# Refining an antibody Fv against a protein tyrosine phosphatase

The starting design is an antibody Fv that sits across several loops and neighbouring helices of a protein tyrosine phosphatase from Pseudomonadota.

Target sequence: MFDSVLVVCAGNICRSPTGEYVLKQKLEGKNIKVSSAGLTALEGKPADATAKQIAQANGVNMDAHQGRQLTSALVAQNSVILVMEERHLNDVHAHYPEARGKTFLLGKWINNAEIPDPYRQSQEAFEHVYTLIDSACSAWQKYL

Starting design: VH: QVQLQESGPGLVKPSETLSLTCTVSGFSVSSYGLHWVRQAPGKGLEWLGVIDASGNTNYNTPFTSRLTISVDTSKNQFSLKLSSVTAADTAVYYCARQNDYYFDHWGQGTLVTVSS VL: EIVLTQSPDFQSVTPKEKVTITCRASQSLFYMLHWYQQKPDQSPKLLIKHASESVSGIPSRFSGSGSGTDFTLTINSLEAEDAATYYCQQDTGGKVTFGQGTKLEIK

Backbone model:
Amino acid sequence: MFDSVLVVCAGNICRSPTGEYVLKQKLEGKNIKVSSAGLTALEGKPADATAKQIAQANGVNMDAHQGRQLTSALVAQNSVILVMEERHLNDVHAHYPEARGKTFLLGKWINNAEIPDPYRQSQEAFEHVYTLIDSACSAWQKYL
Amino acid sequence: QVQLQESGPGLVKPSETLSLTCTVSGFSVSSYGLHWVRQAPGKGLEWLGVIDASGNTNYNTPFTSRLTISVDTSKNQFSLKLSSVTAADTAVYYCARQNDYYFDHWGQGTLVTVSS
Amino acid sequence: EIVLTQSPDFQSVTPKEKVTITCRASQSLFYMLHWYQQKPDQSPKLLIKHASESVSGIPSRFSGSGSGTDFTLTINSLEAEDAATYYCQQDTGGKVTFGQGTKLEIK
Repeated sequence: MFDSVLVVCAGNICRSPTGEYVLKQKLEGKNIKVSSAGLTALEGKPADATAKQIAQANGVNMDAHQGRQLTSALVAQNSVILVMEERHLNDVHAHYPEARGKTFLLGKWINNAEIPDPYRQSQEAFEHVYTLIDSACSAWQKYL
Repeated sequence: QVQLQESGPGLVKPSETLSLTCTVSGFSVSSYGLHWVRQAPGKGLEWLGVIDASGNTNYNTPFTSRLTISVDTSKNQFSLKLSSVTAADTAVYYCARQNDYYFDHWGQGTLVTVSS
Repeated sequence: EIVLTQSPDFQSVTPKEKVTITCRASQSLFYMLHWYQQKPDQSPKLLIKHASESVSGIPSRFSGSGSGTDFTLTINSLEAEDAATYYCQQDTGGKVTFGQGTKLEIK
């Protein structure tokens, strides 16, 4: 039984905040906590301005987000960890052996899709990433 | 073909503003993070700052009060202005394109000498 | 600020030998560390990305390894044209830093 989901990307300002807030919205009414963190996070920074704009255009508000660094405590406190890329999966397993067995690609149920980092790129890149995250989160609903 | 080319005056007087332009081709300045990096003679690489595809800037801490990076989308160019220069600002200046978290293309560099 | 410390600063090397250069980060970068080669009077050129990923057009004698705080660039059979300065680079926290550089010269 899963009661807590941690969404992880590199900076915790573009992909994982989007995943957090999209998944929160899709899991509304379930007793599941969703949060996010970064492998090399921009501590205390809000979500990327373009990421926020794209999410807002899709009815998702990320204004409250603040970037935070992934820690052993966060790994221990969450029953499921969702990462963006295979590289992230390998990093989490190497640094946090206790995360083995509960770490998965966010894109696992959309053909193991990796979600590219739109950091510093165009609005079109952010729109593409949002679409992937939304699809991935929708596919996770029946397993959470 | 992705290309970046720095241009500007090779000599700047102390206390004045160093101004450089990077002209790019093969891609749009509005699609990538674009950086300025410099290298003093005989020294290592020093990152100055970035302008992202949305026009947001982030500067290396020692330069936050003197540095302005801007973009001109109509000319497919981005620019550097460094105010109040001293001899310590003598360097080769590079523009570079970010892909992912690394620099996949660099300009050839232009030497700027700060001297009376 | 994340500090990258390379070792050695300078090395005199012989063709055909294996050469290793290290880069140590002041905090974990996971795999987010990249390597560049700069030949005299030239711009830097990307050699290795994400600690160990190959770059198109770079000879296979160049390889990278490591994660976290300790990273290594290896040249498995040095050629004379590899005489250059090598830099590691990171971009975390929104600010870029480079290592101080490692200069390789041919004996």

Numbering runs sequentially along each chain, and binder residues are marked heavy or light. All structures and binding effects here are computed predictions, so experiments might show something different.

Both chains close around target Arg120. Heavy Gly33 and Ala53 hydrogen-bond to its backbone, heavy Val50, Asp52 and Gln98 lie against it, light Asp91 forms a salt bridge with it, and the backbone of light Gly94 adds a hydrogen bond. Nearby, heavy Tyr101 meets target Asp117 and Tyr119. Light Tyr31, His50 and Glu53 gather around target Arg87, while light Phe30 rests on target Leu39, Asp91 and His95.

## Heavy Q98E

Q: What happens when heavy Q98E turns an amide in CDR-H3 into a carboxylate?

A: The replacement is expected to enhance affinity, and it is carried forward. Heavy Gln98 hydrogen-bonds to target Arg120, whereas glutamate forms a salt bridge and still lies against it. Adding a complementary charge with almost no change of shape probably explains the gain. Elsewhere, light Met32 comes into contact with target Ala10, and heavy Asp100 now sits near the similarly charged target Asp117.

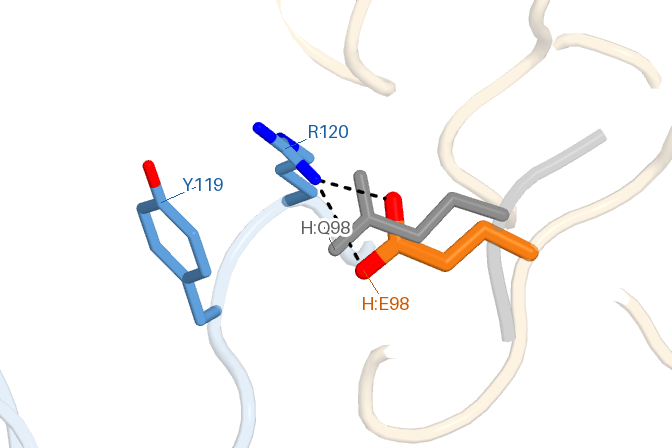
Heavy Q98E beside target Tyr119 and Arg120, with the old side chain gray, the new one orange and target residues blue. Only one of the repeated predictions is pictured each time, with dashes for its possible hydrogen bonds; some don't hold up in repeat predictions, and the text doesn't count them.

## Heavy E98L/Y101R

Q: How does heavy E98L/Y101R, which puts leucine and arginine into CDR-H3, compare with the best design so far?

A: It comes out behind in the prediction and is dropped. Heavy Arg101 trades tyrosine's hydrogen bond to target Asp117 for a salt bridge and still touches target Tyr119. Heavy Leu98, however, has no stable contact, and target Arg120 loses its salt bridges to both heavy Glu98 and light Asp91. That loss plausibly outweighs the new pairing, though the two replacements cannot be judged separately.

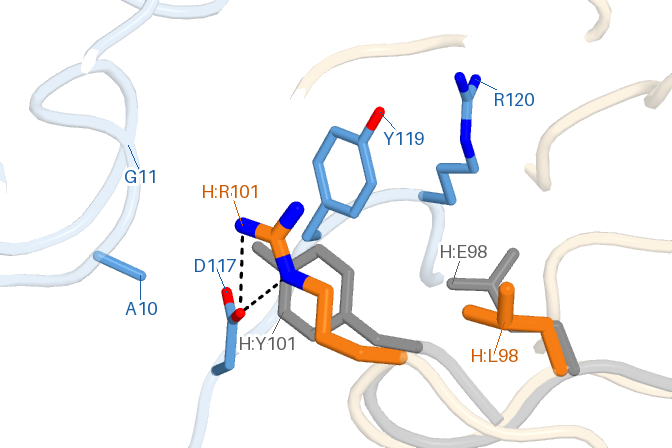
Heavy E98L/Y101R with target Asp117, Tyr119 and Arg120.

## Heavy S31Q/A53W

Q: What comes of enlarging side chains in CDR-H1 and CDR-H2 with heavy S31Q/A53W?

A: Predicted binding is greatly reduced, and neither replacement stays. Heavy Gln31, like serine, only grazes target Gln121 and Ser122. Heavy Trp53 spreads over target Thr50, Gln121, Ser122 and Gln123 and hydrogen-bonds to the Gln121 backbone. However, alanine's backbone bond to target Arg120 disappears, as does the packing of heavy Glu98 against that arginine. The bulky ring may disturb the backbone pairing, but it is not tested alone.

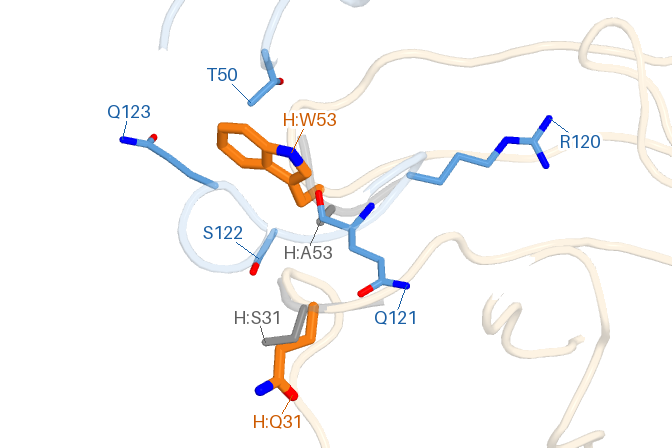
Heavy S31Q/A53W with target Thr50 and Arg120 through Gln123.

## Light M32N

Q: What does light M32N, a shorter and more polar side chain in CDR-L1, do?

A: It is predicted to be harmful, so methionine stays. Light Met32 rests against target Ala10, while asparagine finds no lasting partner. This spot seems to suit a nonpolar side chain, perhaps because an amide gains little from leaving water without a hydrogen bond in return.

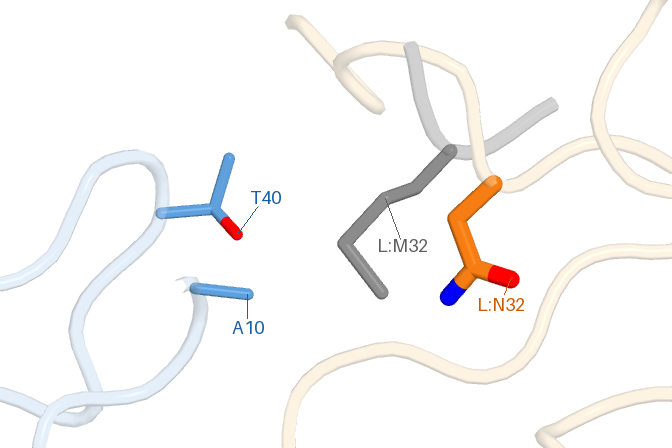
Light M32N near target Ala10 and Thr40.

## Light Y31I

Q: How does the design fare when light Y31I exchanges a CDR-L1 ring for a branched side chain?

A: The replacement is expected to reduce affinity and is set aside. In the best design so far, light Tyr31 lies along target Arg87, His88 and Asp91, with hydrogen bonds to the last two. Isoleucine merely brushes target Arg87, and light Met32 also loses touch with target Ala10. Tyrosine's broad ring and polar tip appear to suit this polar helix.

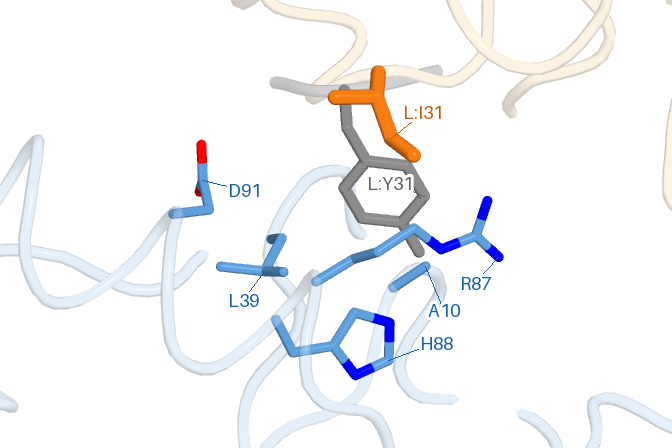
Light Y31I with target Arg87, His88 and Asp91.

## Heavy E98Y

Q: What if heavy E98Y places an aromatic ring in CDR-H3?

A: The design falls far behind in the prediction, and glutamate is retained. Heavy Glu98 lies against target Arg120 and pairs with its charge. With tyrosine, the complex cannot be modelled reliably, so there are no new contacts to interpret. Lost charge and added bulk are both possible causes.

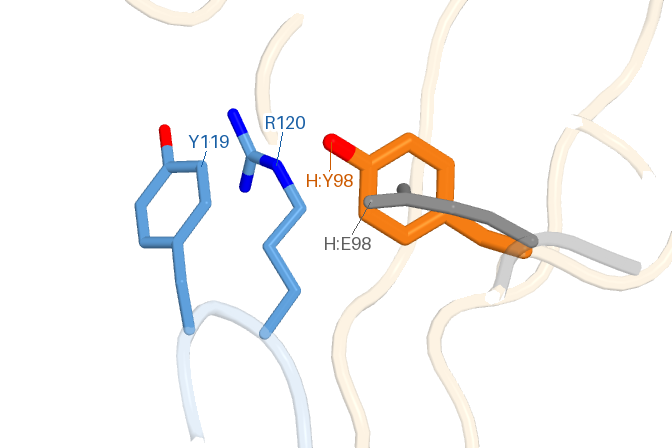
Heavy E98Y with target Tyr119 and Arg120.

## Heavy Y101L/light T92S

Q: What follows from trimming a side chain in each CDR3 with heavy Y101L/light T92S?

A: Predicted binding is about unchanged, and the pair is not adopted. Heavy Leu101 keeps the contact with target Tyr119 but gives up the hydrogen bond and packing with target Asp117. Light Ser92 scarcely reaches target Thr40, which threonine rests on, while light Phe30 and Met32 now meet that residue. These gains may offset the losses, or the lost contacts may contribute little.

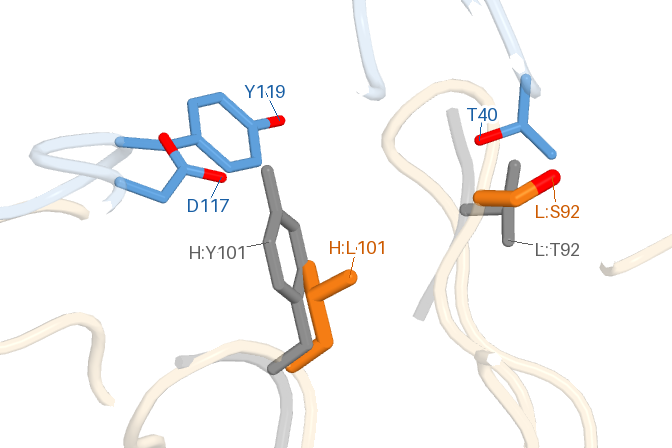
Heavy Y101L/light T92S with target Thr40, Asp117 and Tyr119.

## Heavy N99D

Q: What is the effect of adding a negative charge to CDR-H3 through heavy N99D?

A: It is predicted to be harmless but brings no gain, so asparagine stays. Either side chain makes only glancing contact with target Gln121. The new carboxylate forms no salt bridge, which probably explains why it matters so little.

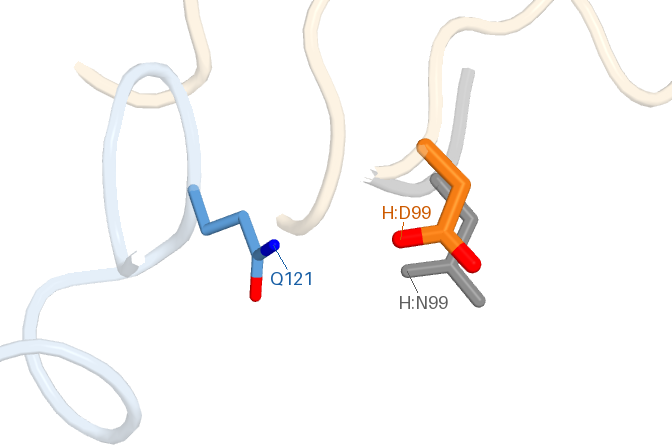
Heavy N99D beside target Gln121.

## Heavy D52M/light G93H

Q: How does heavy D52M/light G93H, which removes a charge from CDR-H2 and adds a ring to CDR-L3, turn out?

A: It comes out roughly level in the prediction and is not kept. Heavy Met52 lies against target Arg120, as aspartate does. Light Gly93 only skims target Leu42, whereas histidine rests on target Thr40 and hydrogen-bonds to the backbone of target Ala41. These extra contacts may be worth little, or a cost at heavy position 52 may hide their benefit.

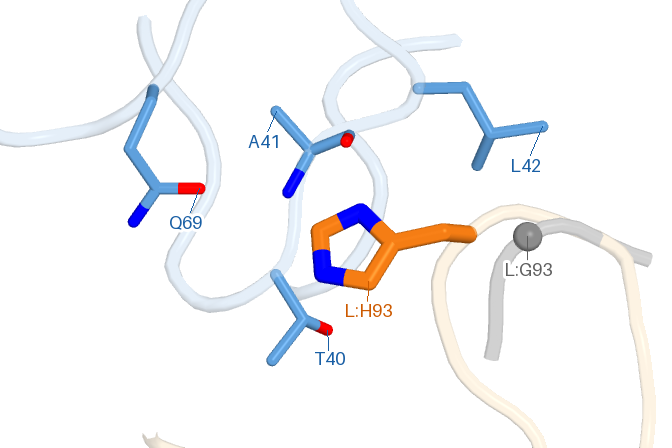
Light G93H with target Thr40, Ala41, Leu42 and Gln69.

## Light F30Y

Q: What happens when light F30Y adds a hydroxyl to a CDR-L1 ring?

A: Predicted binding is essentially unchanged, and the replacement is passed over. Both rings sit on target Leu39, Asp91 and His95. Phenylalanine also leans on target Tyr96 in the best design so far, and tyrosine makes a hydrogen bond there instead. The exchange appears to be an even one.

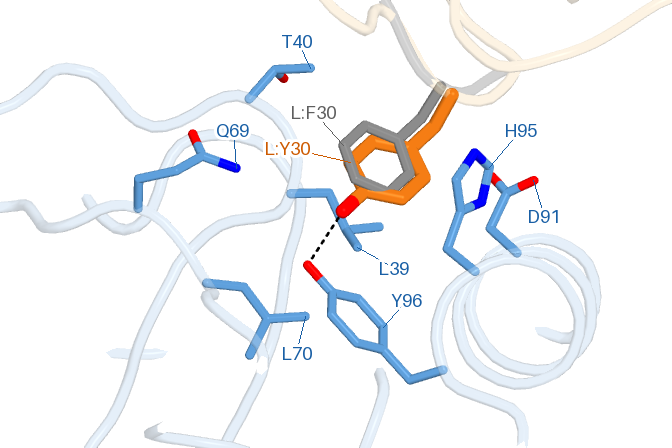
Light F30Y with target Leu39, Asp91, His95 and Tyr96.

## Light F30W/M32L

Q: What does light F30W/M32L, a larger ring and a branched side chain in CDR-L1, do?

A: Predicted binding is improved, and both replacements are carried forward. Light Trp30 keeps phenylalanine's contacts with target Leu39, Asp91, His95 and Tyr96, reaches target Leu70 and Val92, and hydrogen-bonds to the Leu39 backbone. Light Leu32 stays nonpolar but rests on target Thr40, where methionine meets target Ala10.

An indole offers a wider surface and an NH donor, which plausibly suits this partly hydrophobic patch. Still, neither replacement is tested alone, so the credit belongs to the pair.

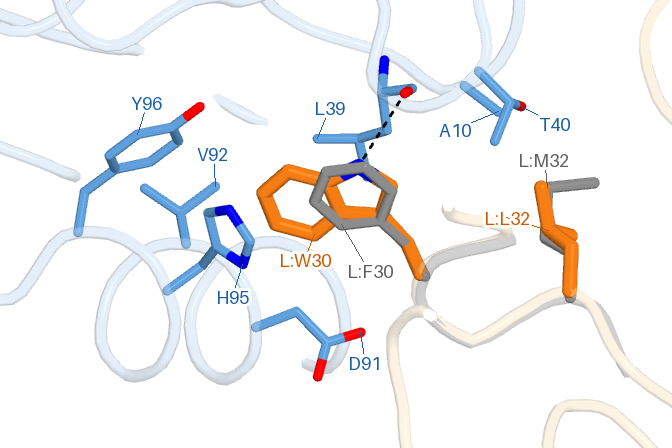
Light F30W/M32L with target Ala10, Leu39, Thr40, Val92 and Tyr96.

## Light G93K

Q: How does the design respond when light G93K puts a long, positive side chain in CDR-L3?

A: The replacement is predicted to be helpful and joins the best design so far. Glycine hardly reaches target Leu42, while lysine lies against target Ala41 and hydrogen-bonds to its backbone. Histidine also bonds to that backbone, with no net gain alongside heavy D52M, so the bond may be only part of the reason. Lysine's fit against target Ala41, or its charge, may also count.

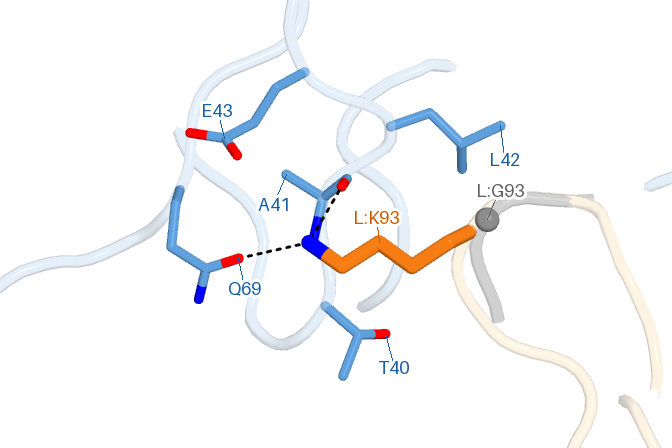
Light G93K with target Thr40, Ala41, Leu42 and Glu43.

## Heavy D52E

Q: What results from lengthening an acidic side chain in CDR-H2 with heavy D52E?

A: Affinity is expected to stay about the same, and aspartate remains. Glutamate still lies against target Arg120 but approaches the negative charge of target Asp48. Heavy Ser54 loses its hydrogen bond to target Thr50, and heavy Glu98 loses its close packing with target Arg120. The contacts do not explain why these changes cost so little.

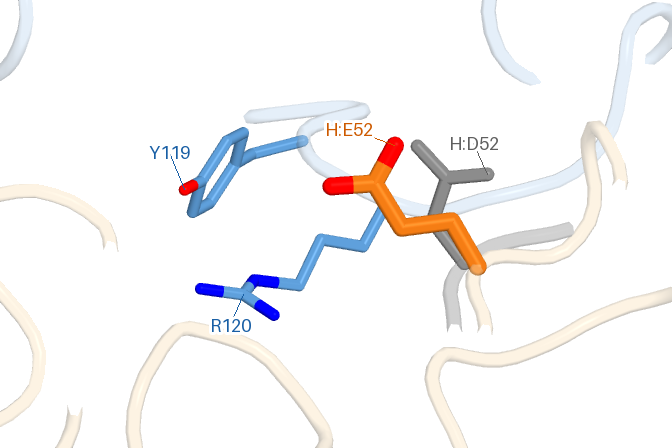
Heavy D52E near target Tyr119 and Arg120.

## Light K93M

Q: What if light K93M keeps a long side chain in CDR-L3 but removes its charge?

A: Predicted binding is reduced, so lysine stays. Methionine loses both the packing and the backbone hydrogen bond at target Ala41, and only brushes the stretch from target Thr40 to Leu42. Length alone seems insufficient, and lysine's amino group may be what holds the side chain against this loop.

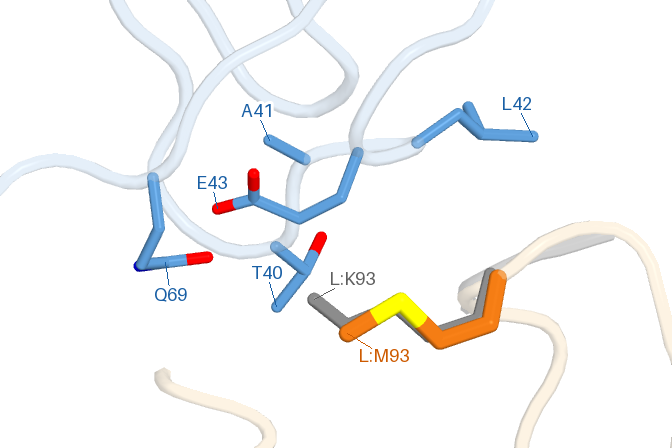
Light K93M with target Thr40, Ala41, Leu42 and Glu43.

## Heavy Y101E

Q: How does heavy Y101E, an acid in place of a CDR-H3 ring, fare?

A: It comes out behind in the prediction, and tyrosine is kept. The hydrogen bond to target Asp117 and the packing against target Asp117 and Tyr119 vanish, leaving a carboxylate near the negative Asp117. Leucine, tolerated alongside light T92S, also lacks that hydrogen bond, so repulsion and the lost contact with target Tyr119 are the likelier causes.

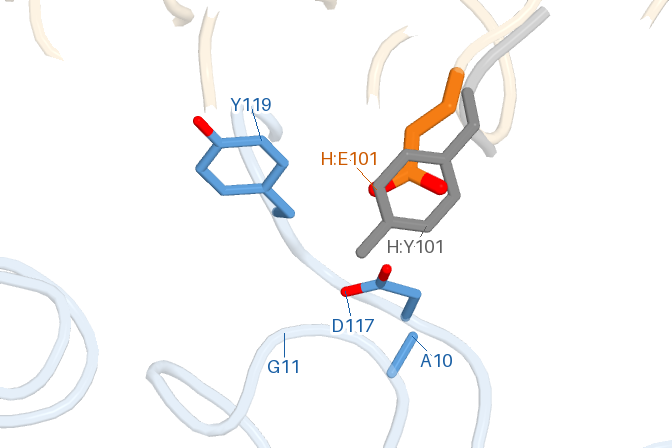
Heavy Y101E with target Ala10, Gly11, Asp117 and Tyr119.

## Heavy Y32F

Q: What does removing a hydroxyl from CDR-H1 with heavy Y32F do?

A: It is predicted to be harmless, with no advantage, and is not adopted. Both rings make only marginal contact with target Arg120, so the hydroxyl appears to have little role at the interface.

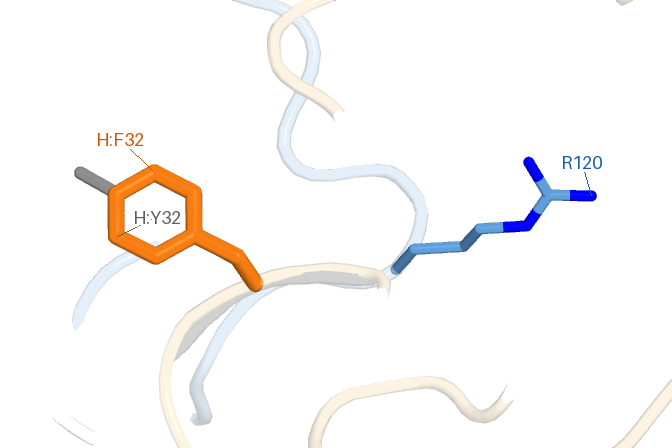
Heavy Y32F beside target Arg120.

## Heavy D100H

Q: What happens when heavy D100H exchanges a CDR-H3 carboxylate for an imidazole?

A: The replacement is expected to reduce affinity, and aspartate stays. Heavy Asp100 sits near the like charge of target Asp117, but it also forms a salt bridge with target Arg87. Histidine rests on target Asp117 and hydrogen-bonds to its backbone, at the price of that bridge. The charge pair seems to be worth more than the new contacts and the relief from repulsion together.

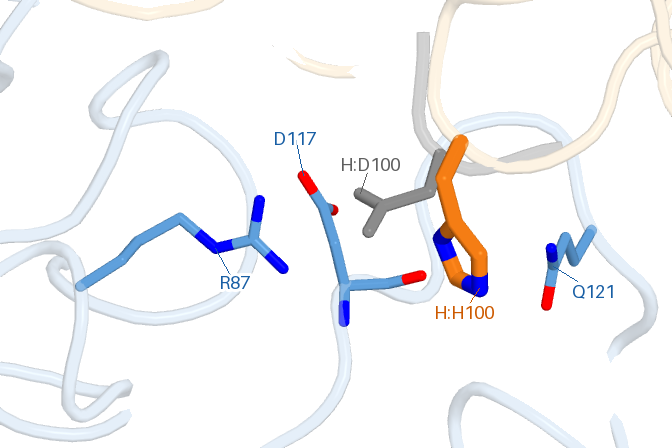
Heavy D100H with target Arg87, Asp117 and Gln121.

## The final design

The best design overall carries heavy Q98E and light F30W/M32L/G93K. It comes out far ahead of the start in the prediction, and its interface is modelled with confidence.

Final design: VH: QVQLQESGPGLVKPSETLSLTCTVSGFSVSSYGLHWVRQAPGKGLEWLGVIDASGNTNYNTPFTSRLTISVDTSKNQFSLKLSSVTAADTAVYYCARENDYYFDHWGQGTLVTVSS VL: EIVLTQSPDFQSVTPKEKVTITCRASQSLWYLLHWYQQKPDQSPKLLIKHASESVSGIPSRFSGSGSGTDFTLTINSLEAEDAATYYCQQDTKGKVTFGQGTKLEIK

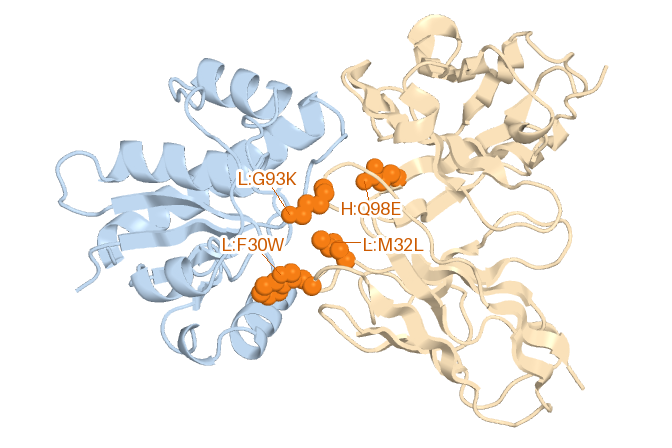
The whole final complex, with the target pale blue, the binder pale orange and side chains that differ from the start as orange spheres.

## What this target wants from a binder

The predictions favor acidic partners for the target's arginines: heavy Glu98 and light Asp91 for target Arg120, and heavy Asp100 and light Glu53 for target Arg87. Small heavy Gly33 and Ala53 pair with the backbone of target Arg120 and appear worth preserving.

In CDR-L1, they favor light Tyr31 against the target helix, and the combination of a broad aromatic at light position 30 with a nonpolar side chain at light position 32. Light position 93 does best with lysine reaching the backbone of target Ala41. Heavy position 101 seems to want an uncharged side chain that can lie against target Tyr119. Heavy positions 32, 52 and 99 tolerate the replacements tried.

The predictions argue against giving up the acids at heavy positions 98 and 100, placing an acid at heavy position 101, or using isoleucine, asparagine and methionine at light positions 31, 32 and 93 respectively. They also strongly disfavor enlarging heavy positions 31 and 53 together. In these designs, new contacts do not make up for a lost salt bridge or backbone bond at target Arg120 or Arg87.